A histidine on one of the target's helices lay at the heart of this site, with several side chains of a nanobody (VHH) gathered around it. The target was a VapC family toxin from a type II toxin-antitoxin system of an Alphaproteobacteria bacterium.

Target sequence: MKILFDSHALFWFLYGDRRFSKRARAVIEADETISVASAVSVWEFANKFRLGKWPEANHIANFFLETMAEQGMEVLPISAPHAQRAGLIEGAHRDPFDRMLAAQSQIEQMPLVTADPAFKAFGIRTIW

Starting nanobody: QVQLVESGGGVVQPGRSLRLSCAASGSISSFLQIGWYRQAPGKQRELVASIIIARDLSNYADSVKGRFTISRDNSKNTMYLQMNSLKPEDTAVYYCYAIRADEESDSPEGYYMYWGQGTQVTVSS

Folding the sequences together gives this model.
Amino acid sequence: MKILFDSHALFWFLYGDRRFSKRARAVIEADETISVASAVSVWEFANKFRLGKWPEANHIANFFLETMAEQGMEVLPISAPHAQRAGLIEGAHRDPFDRMLAAQSQIEQMPLVTADPAFKAFGIRTIW
Amino acid sequence: QVQLVESGGGVVQPGRSLRLSCAASGSISSFLQIGWYRQAPGKQRELVASIIIARDLSNYADSVKGRFTISRDNSKNTMYLQMNSLKPEDTAVYYCYAIRADEESDSPEGYYMYWGQGTQVTVSS
């Protein structure tokens, strides 16, 4: 089973932050689970780091691909179909990073690991 | 509060080595991340190397990869930057930093970031 991380969940998981769900960790650590990180998440880390909105994301913003490789995580690129769906998806949610993650979760049929209940509005399966 | 104190900077010739130390007033193993930045004259501060503590994962800027090594000694609450094959382009003030979670906060903004005061490294013939 492949699962997709939202950006904050990915950060908490990698940094050993206590806010990461024990239930989600159990799913991630199952032998058959393949963890996937989106290219949109490195864009979010890098953008918010540059803007001073997420200074502690400095490592993952600068070393994303190396970090993913060391953790055995797949990196999902952004495709034109992903971008089209993200732009058109119905809902009041206006954060473009979250819209992209929801679109990728729908198209790739991967549950989204997220603590944010707002993702329920996209009709995707969430894990927390 | 955590204090970070750098030492080991100086003036060296190209091709030589230096080892920087950064002593922490608290336990280094309690941090989420530790690392080094540098700032050359007239330039923006840049990330040189860092460790994600929970993963024991070290990463380096491309400009120093293969020449610099970040490490730590938890028993001494000290992190290090071994700088080999130094070049004039490595001339900068070097700052250690550390990141710790605010144990009493559940928000995404619940982090503390600590900085040393810096140590000068000058590479010239």

Residues are numbered sequentially along each chain, without an antibody numbering scheme. All structures and outcomes came from a model's predictions of the interface, and none was measured.

The histidine was target H59, met by S50, I52 and N59 of the binder's CDR2. Beside it, target N58 hydrogen-bonded with Q33 in CDR1, Y37 in the framework and Y97 in CDR3. The rest of CDR3 reached toward the target's loop residues R19, P55 and E56. Each round made one swap in the template, meaning the best design up to that point.

Round 1 made the CDR3 swap I99V, and computed binding went up. Valine packed against target E56 just as isoleucine had, with one carbon fewer. Elsewhere, binder E109 gained a hydrogen bond and packing with target H8, while binder Y111 lost its hydrogen bond to target D17. The smaller side chain may have let the loop settle differently. V99 entered the template.

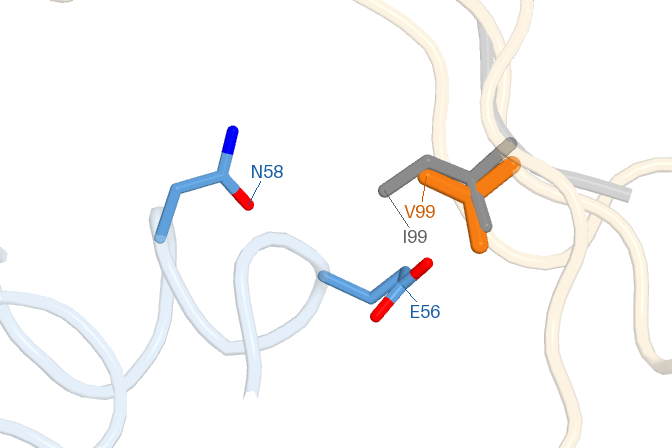
The I99V swap near target E56 and N58, with the old side chain in gray, the new one in orange and target residues in blue. Only one of the repeated predictions is pictured each time, with dashes for its possible hydrogen bonds; a bond that most other predictions lack is treated as absent in the text.

With M113R, also in CDR3, round 2 sent computed binding down. Methionine had rested on target P55. Arginine kept that contact and added packing and a salt bridge with target E56, while binder E109 stopped packing on target H8. An exposed salt bridge often barely repays the cost of shedding water, and a nonpolar side chain may have suited the proline better. M113 stayed.

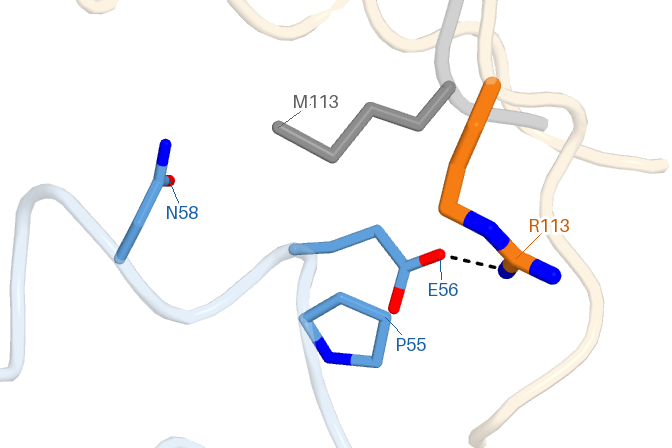
The M113R swap with target P55, E56 and N58.

Round 3 tried Y111V in CDR3, and computed binding fell. In the template, the tyrosine packed against target F11, W54 and E56 and hydrogen-bonded to W12. Valine reached only E56, and binder E109 also let go of target H8. A short side chain apparently could not replace a large ring in this aromatic patch, so Y111 was kept.

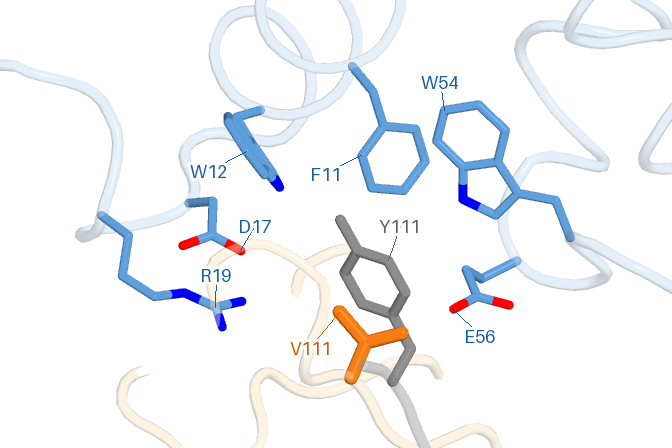
The Y111V swap with target F11, W12, D17, R19, W54 and E56.

In round 4, the CDR2 swap S50N drove computed binding sharply down. Serine had packed against target H59 and hydrogen-bonded to it. With asparagine, the model could not place the binder reliably, leaving no new contacts to interpret. Asparagine can also form hydrogen bonds, so its extra size was a plausible problem. The template kept serine.

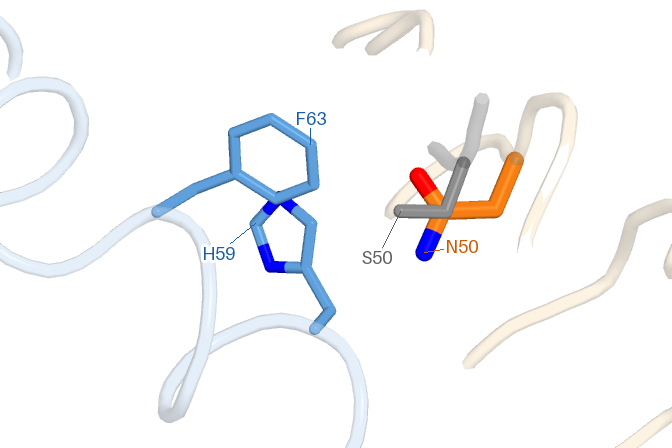
The S50N swap beside target H59 and F63.

Next door, I51G left computed binding about level in round 5. Isoleucine and glycine both only grazed target H59, although binder Y111 regained its hydrogen bond to target D17. The side chain seemed to offer the interface little, and the swap was not adopted.

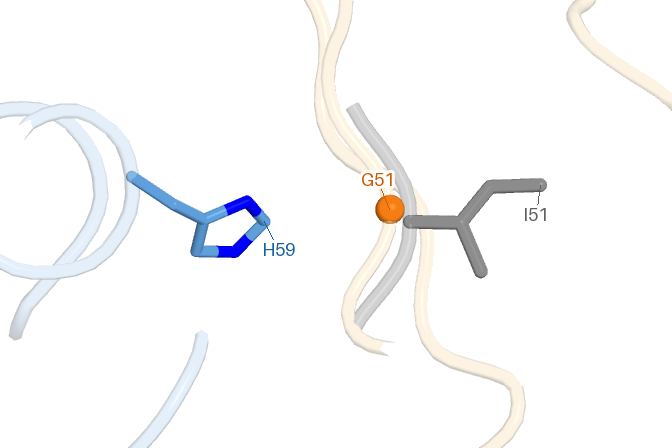
The I51G swap near target H59.

Round 6 brought Y97T in CDR3, and computed binding dropped. Tyrosine had both packed on target N58 and hydrogen-bonded to it, whereas threonine made no lasting contact with the target. Binder Y37 picked up packing on that asparagine, but binder Q33 lost a hydrogen bond to the backbone of target E56. Threonine probably held its hydroxyl too close to the main chain to span the gap. Y97 remained.

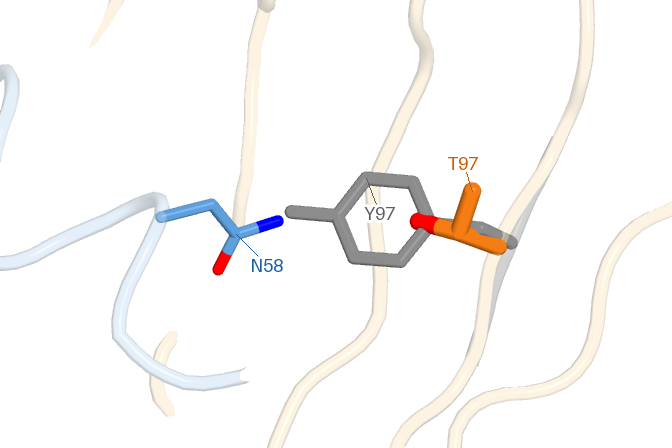
The Y97T swap beside target N58.

S50F, in round 7, took computed binding steeply down. The serine's fit against target H59 again gave way to a complex too uncertain to read. Phenylalanine is nonpolar and asparagine polar, but both are larger than serine, which suggested a shortage of room. The swap was discarded.

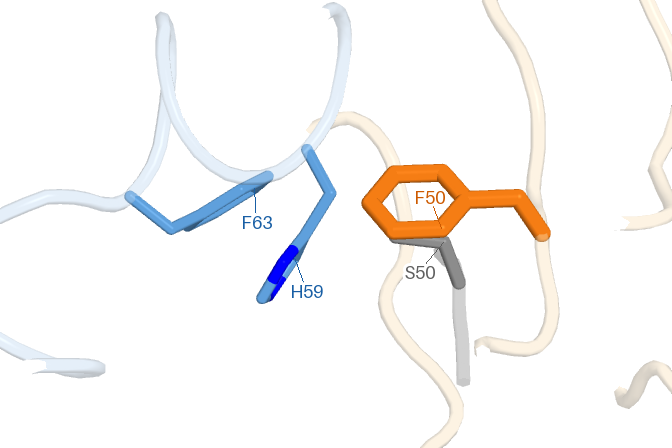
The S50F swap beside target H59 and F63.

Round 8 introduced N59Y in the binder's CDR2, and computed binding went far down. The asparagine had hydrogen-bonded to target H59 and packed on H59 and F63. Tyrosine kept the packing, spread onto target E66, T67 and E70, and hydrogen-bonded to E70 instead of the histidine. Meanwhile, binder L47 lost its packing on target N58, and binder L57 on target T67. The ring may have pushed its neighbors away, a reminder that a wider reach need not mean a better fit. The asparagine was retained.

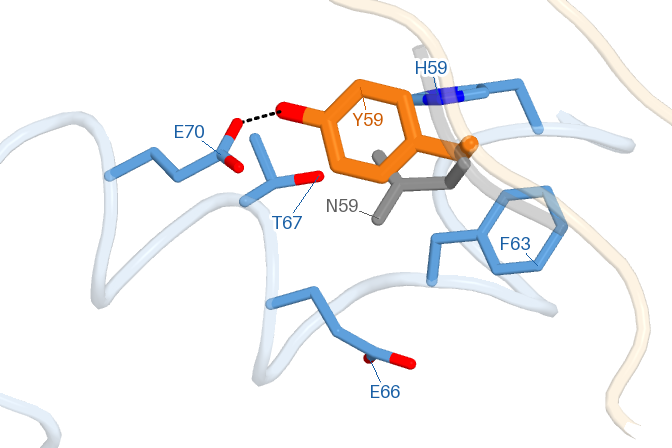
The binder's N59Y swap with target H59, F63, E66, T67 and E70.

Round 9 shortened a CDR1 side chain with Q33N, and computed binding rose. Like glutamine, asparagine packed on target Y15 and hydrogen-bonded to target N58. It gave up the bond to the backbone of target E56, and binder E109 lost its contacts with target H8. These losses did not explain the gain, though a shorter amide has less flexibility to surrender on binding. N33 joined V99 in the template.

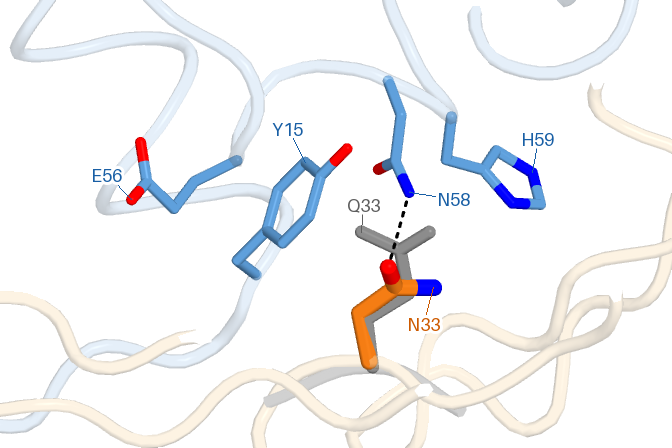
The Q33N swap with target Y15, E56, N58 and H59.

Computed binding held roughly steady in round 10, with G110R in CDR3. The glycine's backbone had hydrogen-bonded to target R19, while arginine only brushed that residue. This particular bond appeared dispensable, and with nothing gained, G110 stayed.

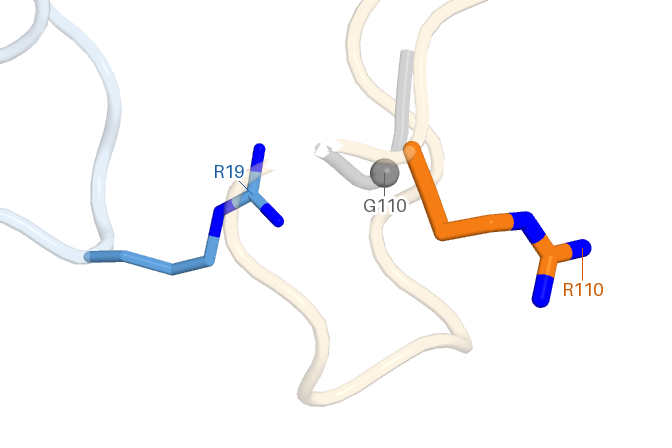
The G110R swap near target R19.

Round 11 tested the neighboring swap E109G, and computed binding went up. In this template, the glutamate had no persistent target contact. Glycine hydrogen-bonded through its backbone to target R19, as the backbone of binder D102 now did too, and binder P108 gained packing on target R19 and W128. Glycine allows backbone angles that other residues resist, which may have helped CDR3 wrap around the arginine. G109 was carried forward.

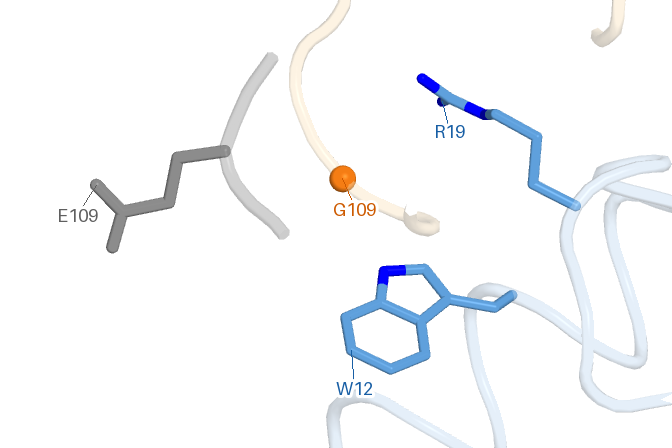
The E109G swap with target W12 and R19, the old binder laid onto the new pose.

Y111R pulled computed binding down in round 12. By then, the tyrosine packed on target F11, W12, D17 and E56 and hydrogen-bonded to D17. Arginine scarcely reached E56, despite the opposite charges. Binder S107 lost its backbone bond to target R19, and binder P108 its packing on target W12 and R19. A new salt bridge from binder E103 to target R18 did not make up the difference. Taken with the valine result, this suggested that the ring anchored the loop. Y111 stayed.

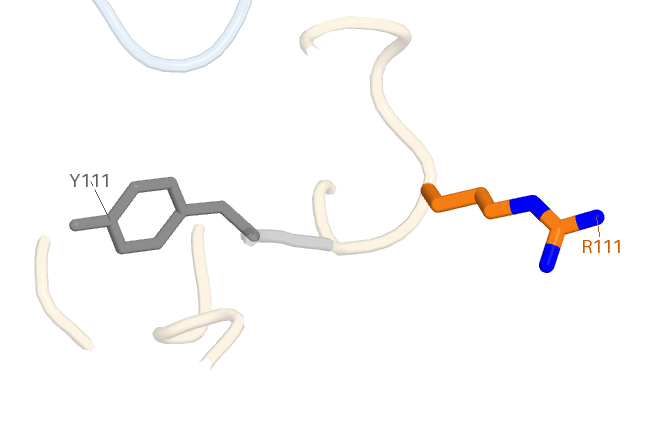
The Y111R swap, with the old binder laid onto the new pose and no target residue close enough to be drawn.

Round 13, S107T in CDR3, made little difference to computed binding. Both residues hydrogen-bonded to target R19 through the backbone, so an added methyl group had little reason to matter. The template was unchanged.

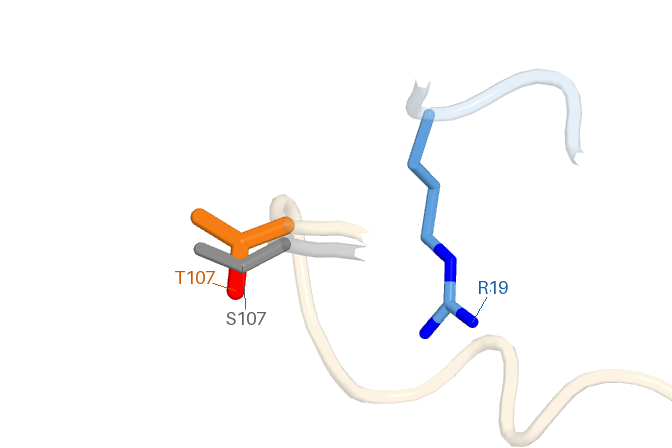
The S107T swap beside target R19.

In round 14 the swap was S50D, and computed binding plunged. Aspartate kept the serine's hydrogen bond and packing with target H59, so the local contacts did not account for the drop. Farther away, binder L57 came off target T67, and CDR3 rearranged its contacts around target R18 and R19. All three replacements were larger than serine, so crowding remained the simplest inference, perhaps compounded here by burying a charge. S50 was kept.

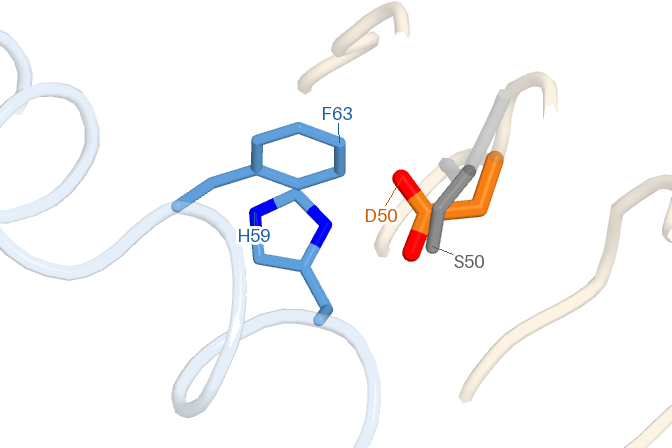
The S50D swap beside target H59 and F63.

The binder's N59D swap left computed binding essentially unchanged in round 15. Aspartate, close to asparagine in shape, preserved the hydrogen bond to target H59 and the packing on H59 and F63. Set against the tyrosine result, this suggested that size and the bond to histidine mattered more here than charge. The template kept asparagine.

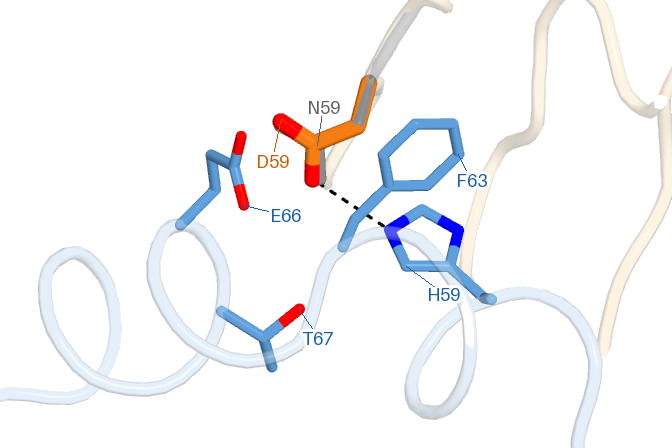
The binder's N59D swap with target H59, F63, E66 and T67.

Round 16 tried P108V in CDR3, and computed binding barely moved. Valine took over the proline's packing on target W12, R19 and W128, though not on D17, and binder R55 lost its hydrogen bond to target Q71. A compact nonpolar side chain seemed sufficient, even without proline's rigidity. P108 remained.

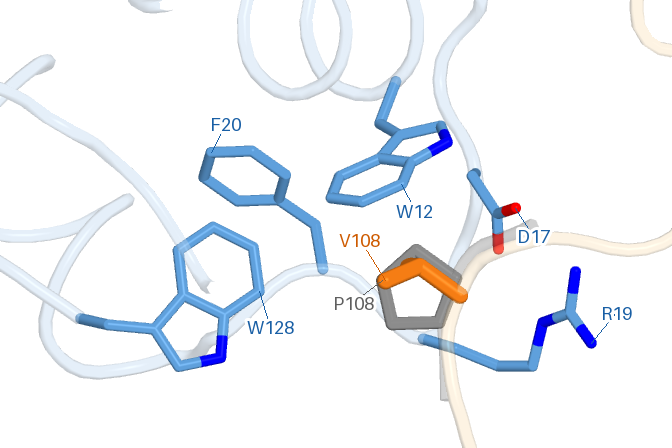
The P108V swap with target W12, D17, R19, F20 and W128.

With R55L in CDR2, round 17 left computed binding about where it was. Arginine had packed on target F13, L14 and Q71, hydrogen-bonding to Q71 and to the backbone of the other two. Leucine kept only the packing on L14 and Q71. The lost bonds may have been worth little more than those to water. The swap was not taken up.

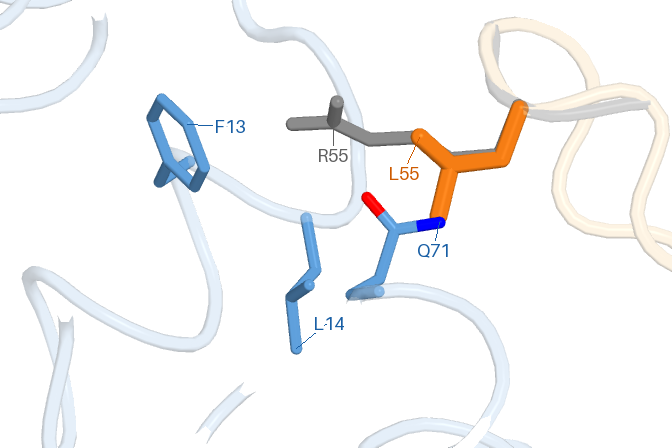
The R55L swap with target F13, L14 and Q71.

The best design overall was the template from round 11, carrying I99V, Q33N and E109G. Its computed binding stood far above that of the start, and its interface was predicted with confidence.

Final nanobody: QVQLVESGGGVVQPGRSLRLSCAASGSISSFLNIGWYRQAPGKQRELVASIIIARDLSNYADSVKGRFTISRDNSKNTMYLQMNSLKPEDTAVYYCYAVRADEESDSPGGYYMYWGQGTQVTVSS

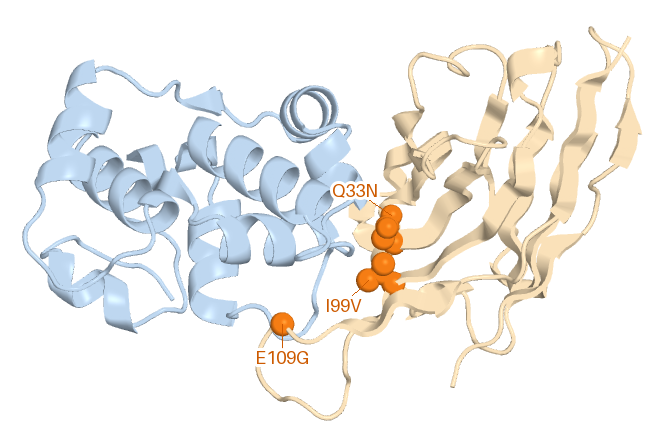
The whole final complex, with the target in pale blue, the binder in pale orange and the side chains that differ from the start as orange spheres.

Against this target, the predictions favored compact polar partners for H59: serine at binder position 50, and asparagine or aspartate at 59. Target N58 was best served by asparagine at binder 33 and a long-reaching tyrosine at 97. In CDR3, the model preferred valine at 99 against target E56, methionine at 113 against target P55, and tyrosine at 111 against the patch around target F11 and W12. Target R19 was held largely through the binder's backbone, with glycine favored at 109 and proline or valine packing alongside at 108. Binder positions 51, 55, 107 and 110 tolerated the swaps tried. The predictions argued against enlarging the binder's residue 50, placing a bulky ring at its position 59, giving up either of those tyrosines, or putting arginine at 111 or 113, even with an acidic target residue nearby.